Side-chain swaps in a minibinder against a Salinisphaera poly polymerase protein

The starting design is an 89-residue minibinder that lays a β-sheet, its loops and one helix against a poly polymerase protein from Salinisphaera, possibly a single domain of it. All structures and binding outcomes here come from computer prediction, and none has been measured.

Target sequence: MSAPSLLIKDHMREVMVTFRPDTDVLRAVHLLLENGVSGAPVTDRLGNIVGFLSEKDVMGIALEAGYYADTAGTIDRLMSKKIVTVDAEDSIVQAARIFRDSSMKTLPVMLNGRLAGMLTRRDVLRAFERQR

Starting design: MEKIELKIGENEFILEISKSENLFIAFVYAKLSEEESVLLAIVHYVEGKPPVPYLDKESIKEMKNKKELAKAIKKAIEILKKEYEEEKR

Predicted structure:
Amino acid sequence: MSAPSLLIKDHMREVMVTFRPDTDVLRAVHLLLENGVSGAPVTDRLGNIVGFLSEKDVMGIALEAGYYADTAGTIDRLMSKKIVTVDAEDSIVQAARIFRDSSMKTLPVMLNGRLAGMLTRRDVLRAFERQR
Amino acid sequence: MEKIELKIGENEFILEISKSENLFIAFVYAKLSEEESVLLAIVHYVEGKPPVPYLDKESIKEMKNKKELAKAIKKAIEILKKEYEEEKR
């Protein structure tokens, strides 16, 4: 290849935070804010992705927390169970199409079925900007 | 992936090391039995950055002797550094 790599693994970020389905919603909101991420994977004990929780998913609870502080519950009922991921060995172009065609701001990156990283819309744009 | 089994004190660990070019990641598991493991950490080695592992705090709460996990992570970092250096020759 005569151009810089367009493989997702060369542009992805490290995993910053994951949740469990039984994570408290208010704790999840805190962790999203503390880590500066728009969303994070929900995993089981083996690290398998079982869902995804985004800022969008928790926005209603943020509005209701002052009203229902003790009833926010766990994230399992809020998380998206339709999980969109990309593979570390796939092209950044595949991720670009997903970002164009959805409201996703960040995508879990898998390596051999393991959660290995995260990829943001900004990461994809930066990758295209660096291309010769 | 390369799989490495370690016994440190009373804990058994499994390290799964990436074999992809230019990707230096290890997954650190507690081995609970021949059929069961639990993810403890993800280690991503990047030259020029401190190797700060992602820790699955829920899984780690269940461990006895957390210093043994630190040793397993240190071993994973050493392996990833060697792979990085060998790839850059």
């Amino acid at each position: 290849m005569s151009a810089p790599s367009l493989l997702i693994k060369d542009h992805m970020r490290e995993v910053m935070v994951t949740f469990r389905p039984d994570t408290d919603v208010l704790r999840a909101v805190h962790l999203l804010l503390e880590n500066g991420v728009s969303g994070a994977p929900v995993t089981d004990r083996l690290g398998n992705i079982v869902g995804f929780l985004s800022e969008k998913d928790v926005m209603g609870i943020a509005l209701e927390a002052g009203y229902y502080a003790d009833t926010a519950g766990t994230i399992d009922r809020l998380m998206s169970k339709k999980i969109v991921t990309v593979d570390a060995e796939d092209s950044i172009v595949q991720a670009a199409r997903i970002f164009r065609d959805s409201s996703m701001k960040t995508l879990p990156v898998m390596l051999n079925g393991r959660l290995a990283g995260m990829l943001t819309r900004r990461d994809v744009l930066r990758a295209f900007e660096r291309q010769r | 992936m390369e799989k490495i089994e370690l016994k440190i004190g009373e804990n058994e660990f499994i390290l799964e090391i990436s074999k992809s070019e230019n990707l230096f990641i290890a997954f650190v598991y507690a081995k609970l039995s021949e059929e069961e493991s639990v993810l403890l950490a993800i280690v991503h080695y990047v030259e020029g950055k401190p190797p700060v592992p992602y820790l699955d705090k829920e899984s780690i709460k269940e461990m006895k002797n957390k210093k043994e996990l630190a040793k397993a992570i240190k071993k994973a970092i050493e392996i990833l550094k060697k792979e990085y250096e060998e790839e850059k020759r």

The binder's second and third strands face the target's Leu111 to Ala116, while its fourth runs past the target's loop at Arg45 to Gly47. A later loop and the helix reach the target's Val15 to Arg20. Each mutant carries one swap and is compared with the current lead, initially the starting design.

The first mutant takes glutamate 16 to asparagine. Glu16, on the binder's second strand, forms a salt bridge with the target's Arg114. The mutant is probably a far looser binder than the current lead. It has no reliably modelled position on the target, plausibly because a shorter, neutral side chain cannot maintain the charge pair.

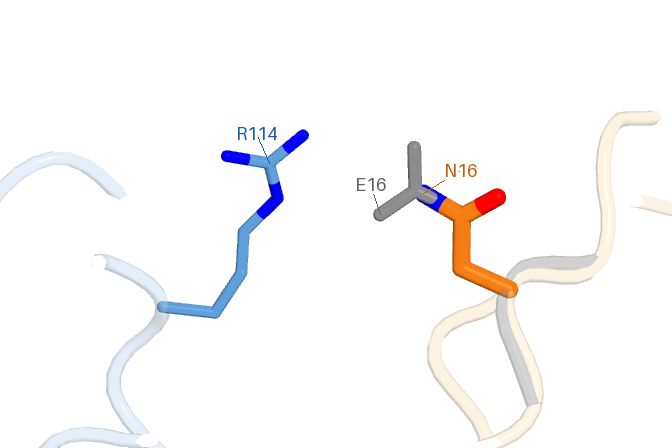
Glutamate 16 to asparagine, overlaid on the earlier design's pose by the target's Arg114, with the old side chain gray, the new one orange and target residues blue. Only one of the repeated predictions is pictured each time, with dashes for its possible hydrogen bonds; the discussion ignores those that don't recur across predictions.

On the same strand, serine 18 to alanine alters a residue that just grazes the target's Leu111. The predicted effect on binding is unfavorable. Ala18 packs against Leu111 and the binder's Ser20 meets the target's Lys9, but the binder's Met1 leaves Leu111. These small trades do not clearly explain the result.

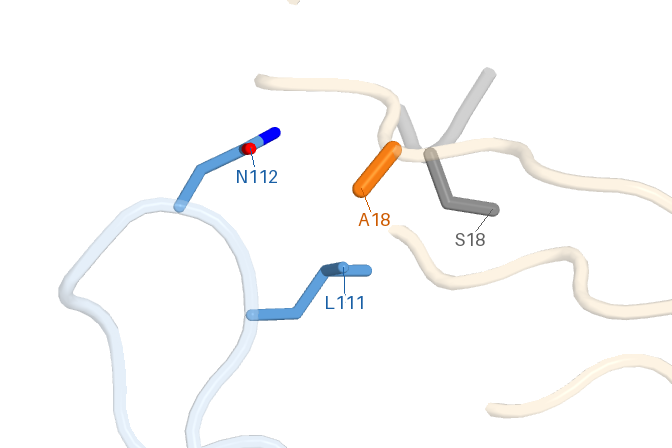
Serine 18 to alanine, with the target's Leu111 and Asn112.

The binder's loop residue Tyr54 lies along the target's Val15, Met16, Val17 and Thr18, hydrogen bonding to both the backbone and side chain of Thr18. When tyrosine 54 to threonine is introduced, the predicted complex is much weaker. No dependable arrangement emerges. Threonine keeps a hydroxyl but is probably too short to span those residues.

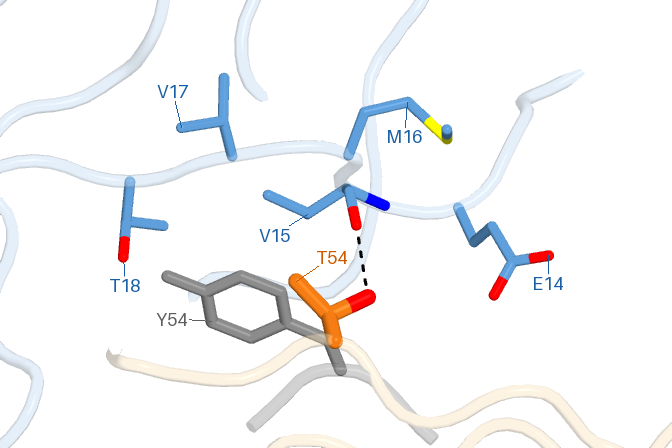
Tyrosine 54 to threonine, with the target's Glu14 through Thr18.

Tyrosine 54 to glutamate puts an acid in place of the same ring on the target's Val15 to Thr18. Predicted affinity falls steeply, and the binder's placement is uncertain. A carboxylate can accept hydrogen bonds, but it is likely a poor substitute for a broad aromatic face.

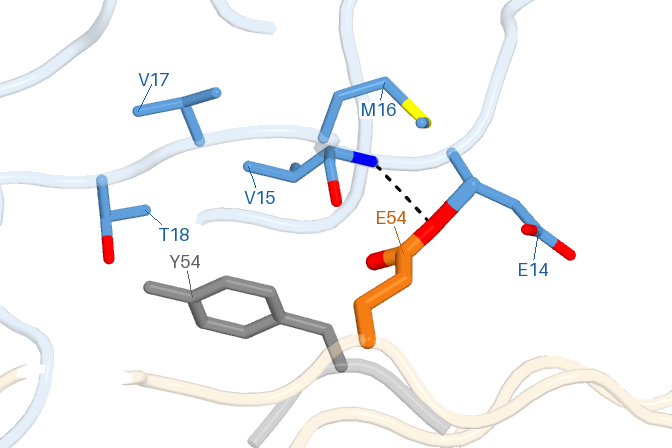
Tyrosine 54 to glutamate, beside the target's Glu14 through Thr18.

Leucine 39 to phenylalanine falls on the binder's fourth strand, where Leu39 makes a backbone-to-backbone hydrogen bond with the target's Arg45 and rests on Leu46 and Gly47. In the model this looks like a worse binder than the current lead. Its docking is unresolved, perhaps because a rigid ring is awkward so close to the target's backbone.

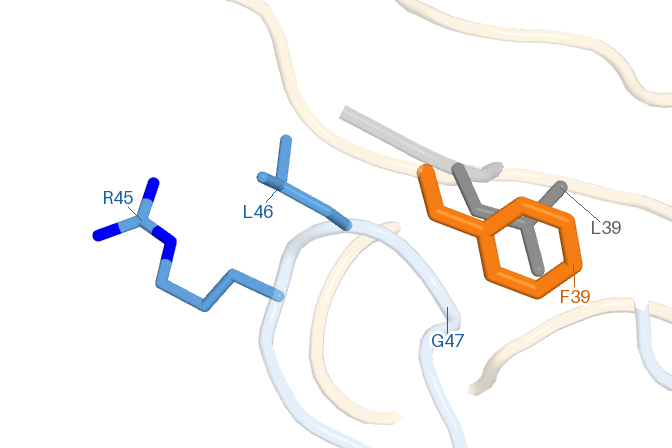
Leucine 39 to phenylalanine, with the target's Arg45, Leu46 and Gly47.

Aspartate 56 to glutamate lengthens a binder loop residue that is salt-bridged to the target's Arg20. The predicted interface is about as good as the current lead's, and the swap is not kept. Glu56 makes the same bridge, suggesting that the loop has room for either length of acid.

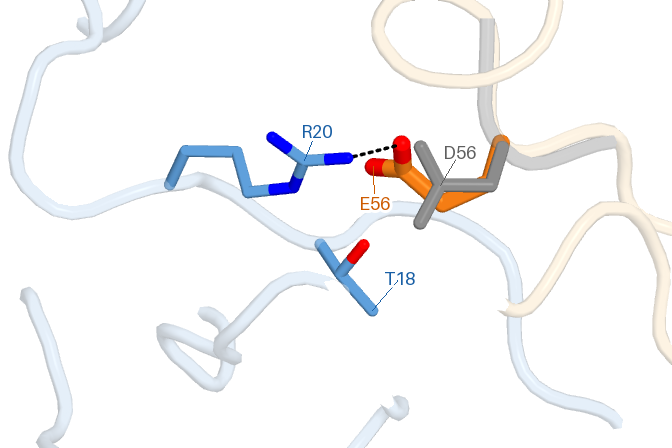
Aspartate 56 to glutamate, with the target's Thr18 and Arg20.

Aspartate 56 to asparagine keeps the size of that partner for the target's Arg20 but removes its charge. This mutant is probably a looser binder. Asn56 loses the bridge and only brushes the target's Thr18. The binder's Tyr54 also gives up its bond to the Thr18 backbone, and its Glu58 leaves Arg20. With the glutamate result, this points to charge as what matters here.

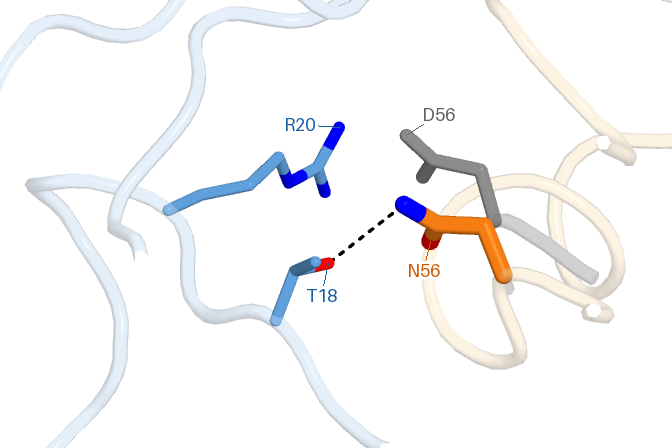
Aspartate 56 to asparagine, near the target's Thr18 and Arg20.

Glutamate 36 to phenylalanine replaces an acid on the binder's fourth strand that pairs with the target's Arg45. The computed effect is unfavorable for binding. The model cannot place the mutant with confidence. Aromatic rings can stack on arginine, but here that apparently does not make up for a salt bridge.

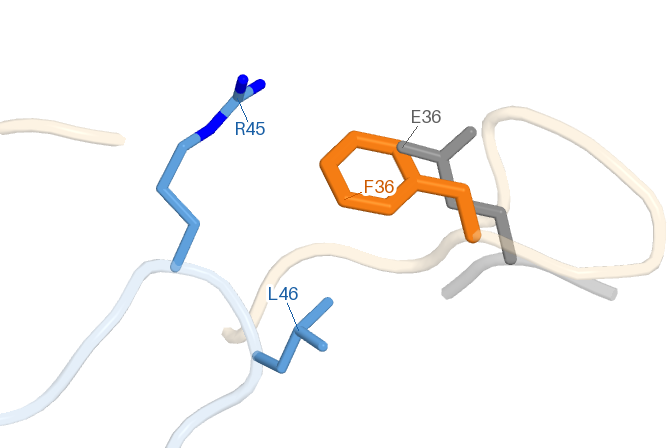
Glutamate 36 to phenylalanine, with the target's Arg45 and Leu46.

Glutamate 16 to lysine reverses the charge that pairs with the target's Arg114. With this swap, the predicted complex is far weaker and has no trustworthy geometry. Repulsion may contribute, but neutral asparagine also fares badly, so loss of the acid is the simplest shared explanation.

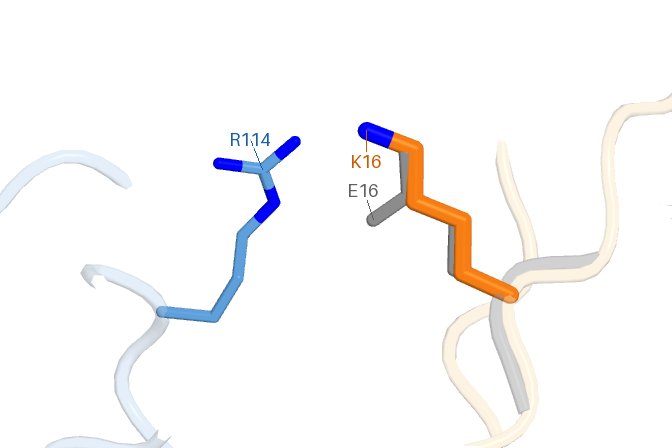
Glutamate 16 to lysine, overlaid on the earlier design's pose by the target's Arg114.

Glutamate 21 to glutamine neutralizes a binder loop residue with a backbone hydrogen bond to the target's Lys9. Predicted affinity stays roughly level, and the current lead is retained. Gln21 keeps the bond, as is reasonable for a contact that does not rely on this side chain's charge.

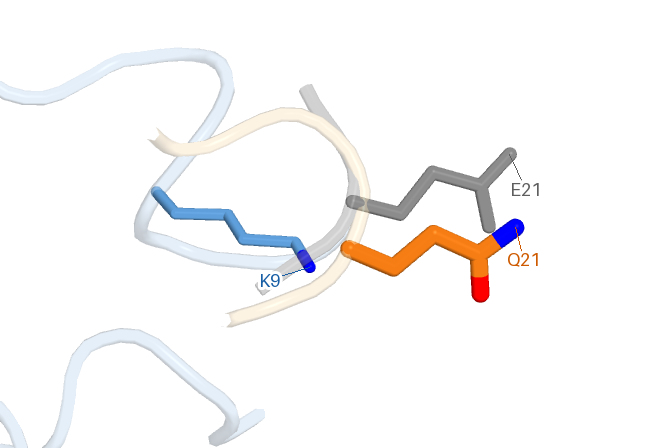
Glutamate 21 to glutamine, with the target's Lys9.

Leucine 23 to isoleucine reshapes a residue on the binder's third strand that nestles against the target's Lys9, Met12 and Leu111. The mutant looks like a much worse binder in the prediction. No clear binding mode is found. The two side chains are the same size, so branching next to the backbone may be what spoils the fit.

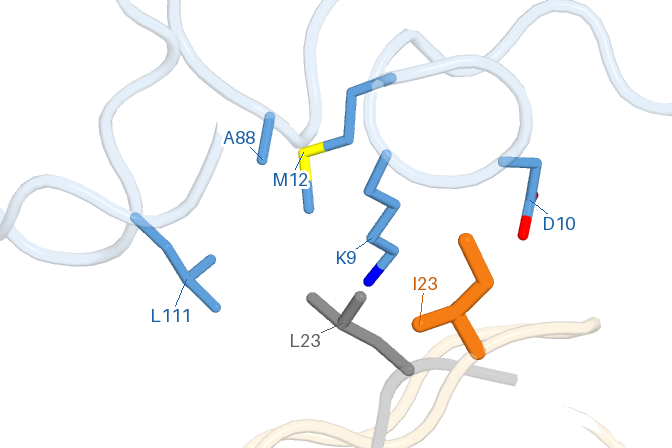
Leucine 23 to isoleucine, among the target's Lys9, Asp10, Met12, Ala88 and Leu111.

Leucine 23 to phenylalanine enlarges the same residue facing the target's Lys9, Met12 and Leu111. The modelled interface is likely far worse than the current lead's. Again the placement is unreliable. Both replacements are hydrophobic, which suggests that this site is selective for shape.

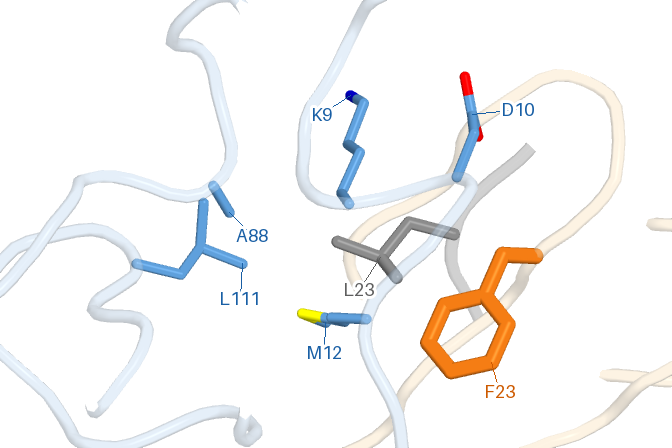
Leucine 23 to phenylalanine, among the target's Lys9, Asp10, Met12, Ala88 and Leu111.

Leucine 39 to glutamine puts a polar side chain where the binder bonds to the backbone of the target's Arg45 and touches Leu46 and Gly47. This mutant is probably a tighter binder, and it becomes the current lead. Gln39 keeps all those contacts. Elsewhere, the binder's Ser18 gains a hydrogen bond to the target's Asn112, and its Ser20 and Ile25 reach the target's Leu111. The binder's Met1 leaves Leu111 and Asn112, and its Leu23 leaves the target's Met12. A flexible side chain may let the sheet settle differently, though the local contacts do not explain the gain.

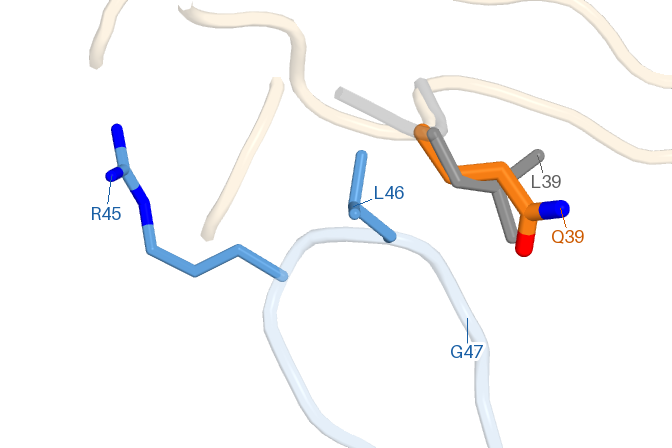
Leucine 39 to glutamine, beside the target's Arg45, Leu46 and Gly47.

With Gln39 in place, glutamate 36 to tryptophan replaces the binder acid bridged to the target's Arg45. The predicted effect is unfavorable. Trp36 lies against Arg45 without the bridge, and the binder's Ser20 slips off the target's Leu111. As with phenylalanine, a ring seems worth less here than a negative charge.

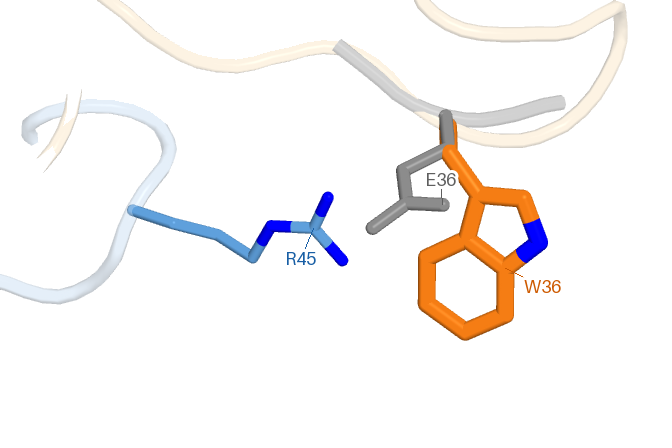
Glutamate 36 to tryptophan, with the target's Arg45.

Tyrosine 54 to arginine puts a long, basic side chain in place of the ring covering the target's Val15 to Thr18. Once it is introduced, the modelled complex is weaker. Arg54 touches the target's Glu14 and Met16 but makes neither hydrogen bond to Thr18, and the binder's Glu21 loses its backbone bond to the target's Lys9. Length alone apparently cannot reproduce tyrosine's fit.

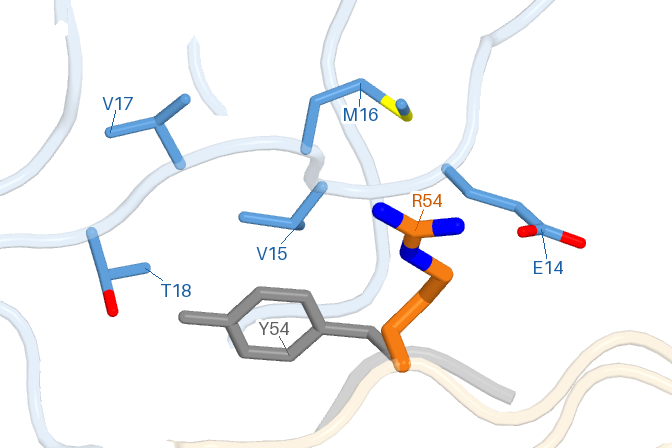
Tyrosine 54 to arginine, along the target's Glu14 through Thr18.

Serine 18 to alanine returns, now alongside Gln39, where the binder's Ser18 touches the target's Leu111 and hydrogen bonds to Asn112. Predicted affinity rises, and this mutant becomes the current lead. Ala18 packs on both residues, and the binder's Met1 regains Asn112. The backbone bond to the target's Lys9 passes from the binder's Glu21 to its Ser20, while Glu21 forms a salt bridge with Lys9. The same swap was unfavorable with Leu39, so its value probably depends on how the sheet is seated.

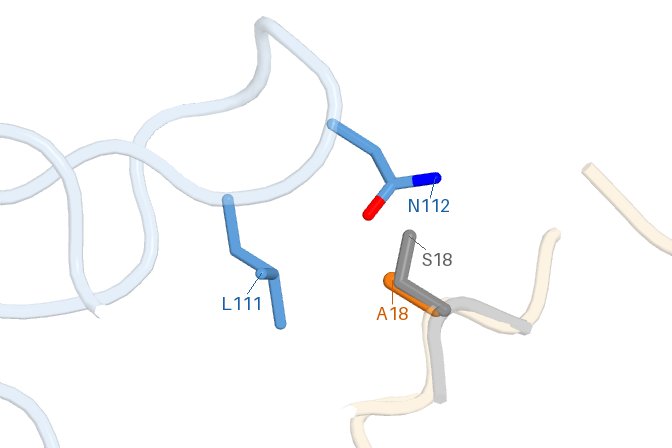
Serine 18 to alanine, beside the target's Leu111 and Asn112.

Phenylalanine 27 to tryptophan enlarges a ring on the binder's third strand that, in the current lead, packs only on the target's Arg114. The mutant looks like a better binder in the model and takes over as the current lead. Trp27 covers the target's Leu111, Arg114, Leu115 and Ala116 and hydrogen bonds to the Leu115 backbone. The binder's Glu58 gains contact with the target's Arg20, while its Ala18 and Ser20 leave Asn112 and Leu111, respectively. Indole probably suits this strand by offering both a wider face and an NH donor.

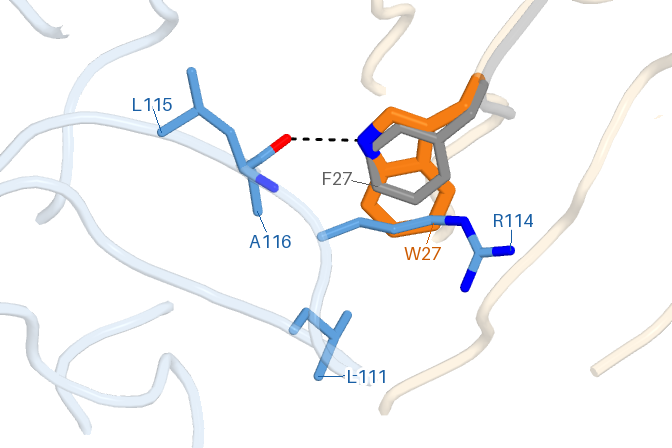
Phenylalanine 27 to tryptophan, with the target's Leu111, Arg114, Leu115 and Ala116.

Tyrosine 29 to arginine changes a nearby binder residue that rests on the target's Leu46 and hydrogen bonds to Arg114. The predicted interface is far worse than the current lead's. Arg29 bonds to the Leu46 backbone but presses its positive charge close to Arg114, the likely cause. The binder also loses Met1's contact with Arg114, Glu21's bridge to the target's Lys9 and Asn22's bond to the target's Asp10.

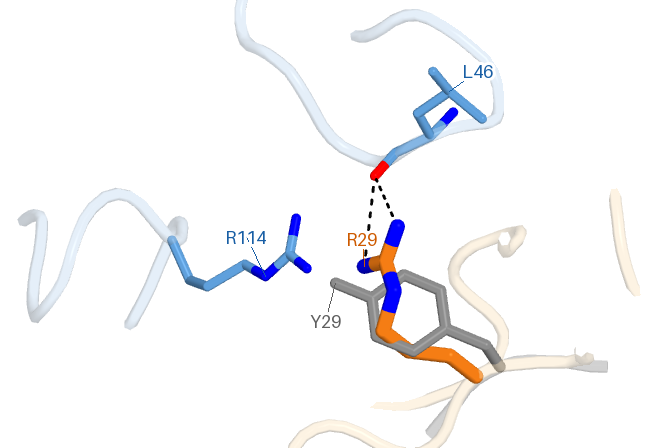
Tyrosine 29 to arginine, with the target's Leu46 and Arg114.

The best design overall carries leucine 39 to glutamine, serine 18 to alanine and phenylalanine 27 to tryptophan. It is predicted to bind far better than the starting design, with a confidently modelled interface.

Final design: MEKIELKIGENEFILEIAKSENLFIAWVYAKLSEEESVQLAIVHYVEGKPPVPYLDKESIKEMKNKKELAKAIKKAIEILKKEYEEEKR

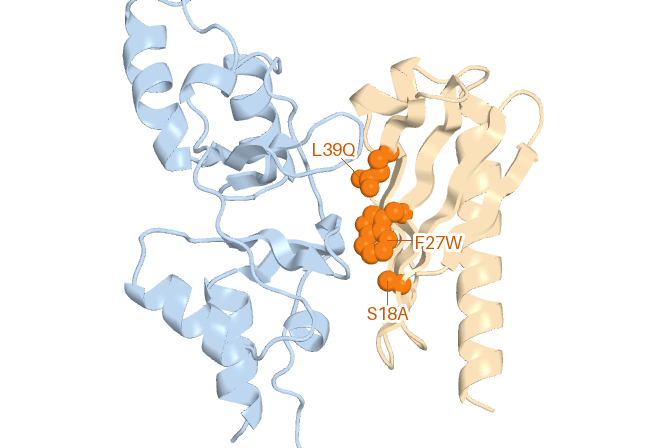
The whole final complex, with the target pale blue, the binder pale orange and side chains that differ from the start as orange spheres.

The predictions favor a binder that meets this target's arginines with acids: Glu16 for Arg114, Glu36 for Arg45, and either aspartate or glutamate at binder position 56 for Arg20. They also favor aromatics that can hydrogen bond, with the binder's Tyr54 along the target's Val15 to Thr18, Trp27 over Leu111 and Arg114 to Ala116, and Tyr29 between Leu46 and Arg114.

Elsewhere on the binder, the models prefer leucine at 23, glutamine at 39 and, once Gln39 is present, alanine at 18. Position 21 tolerates glutamine in the starting design, though Glu21 later pairs with the target's Lys9. What the predictions argue against is removing the acids at 16, 36 or 56, putting positive charge beside the target's Arg114, trading Tyr54 for a nonaromatic residue, early branching at 23, and phenylalanine at 23 or 39.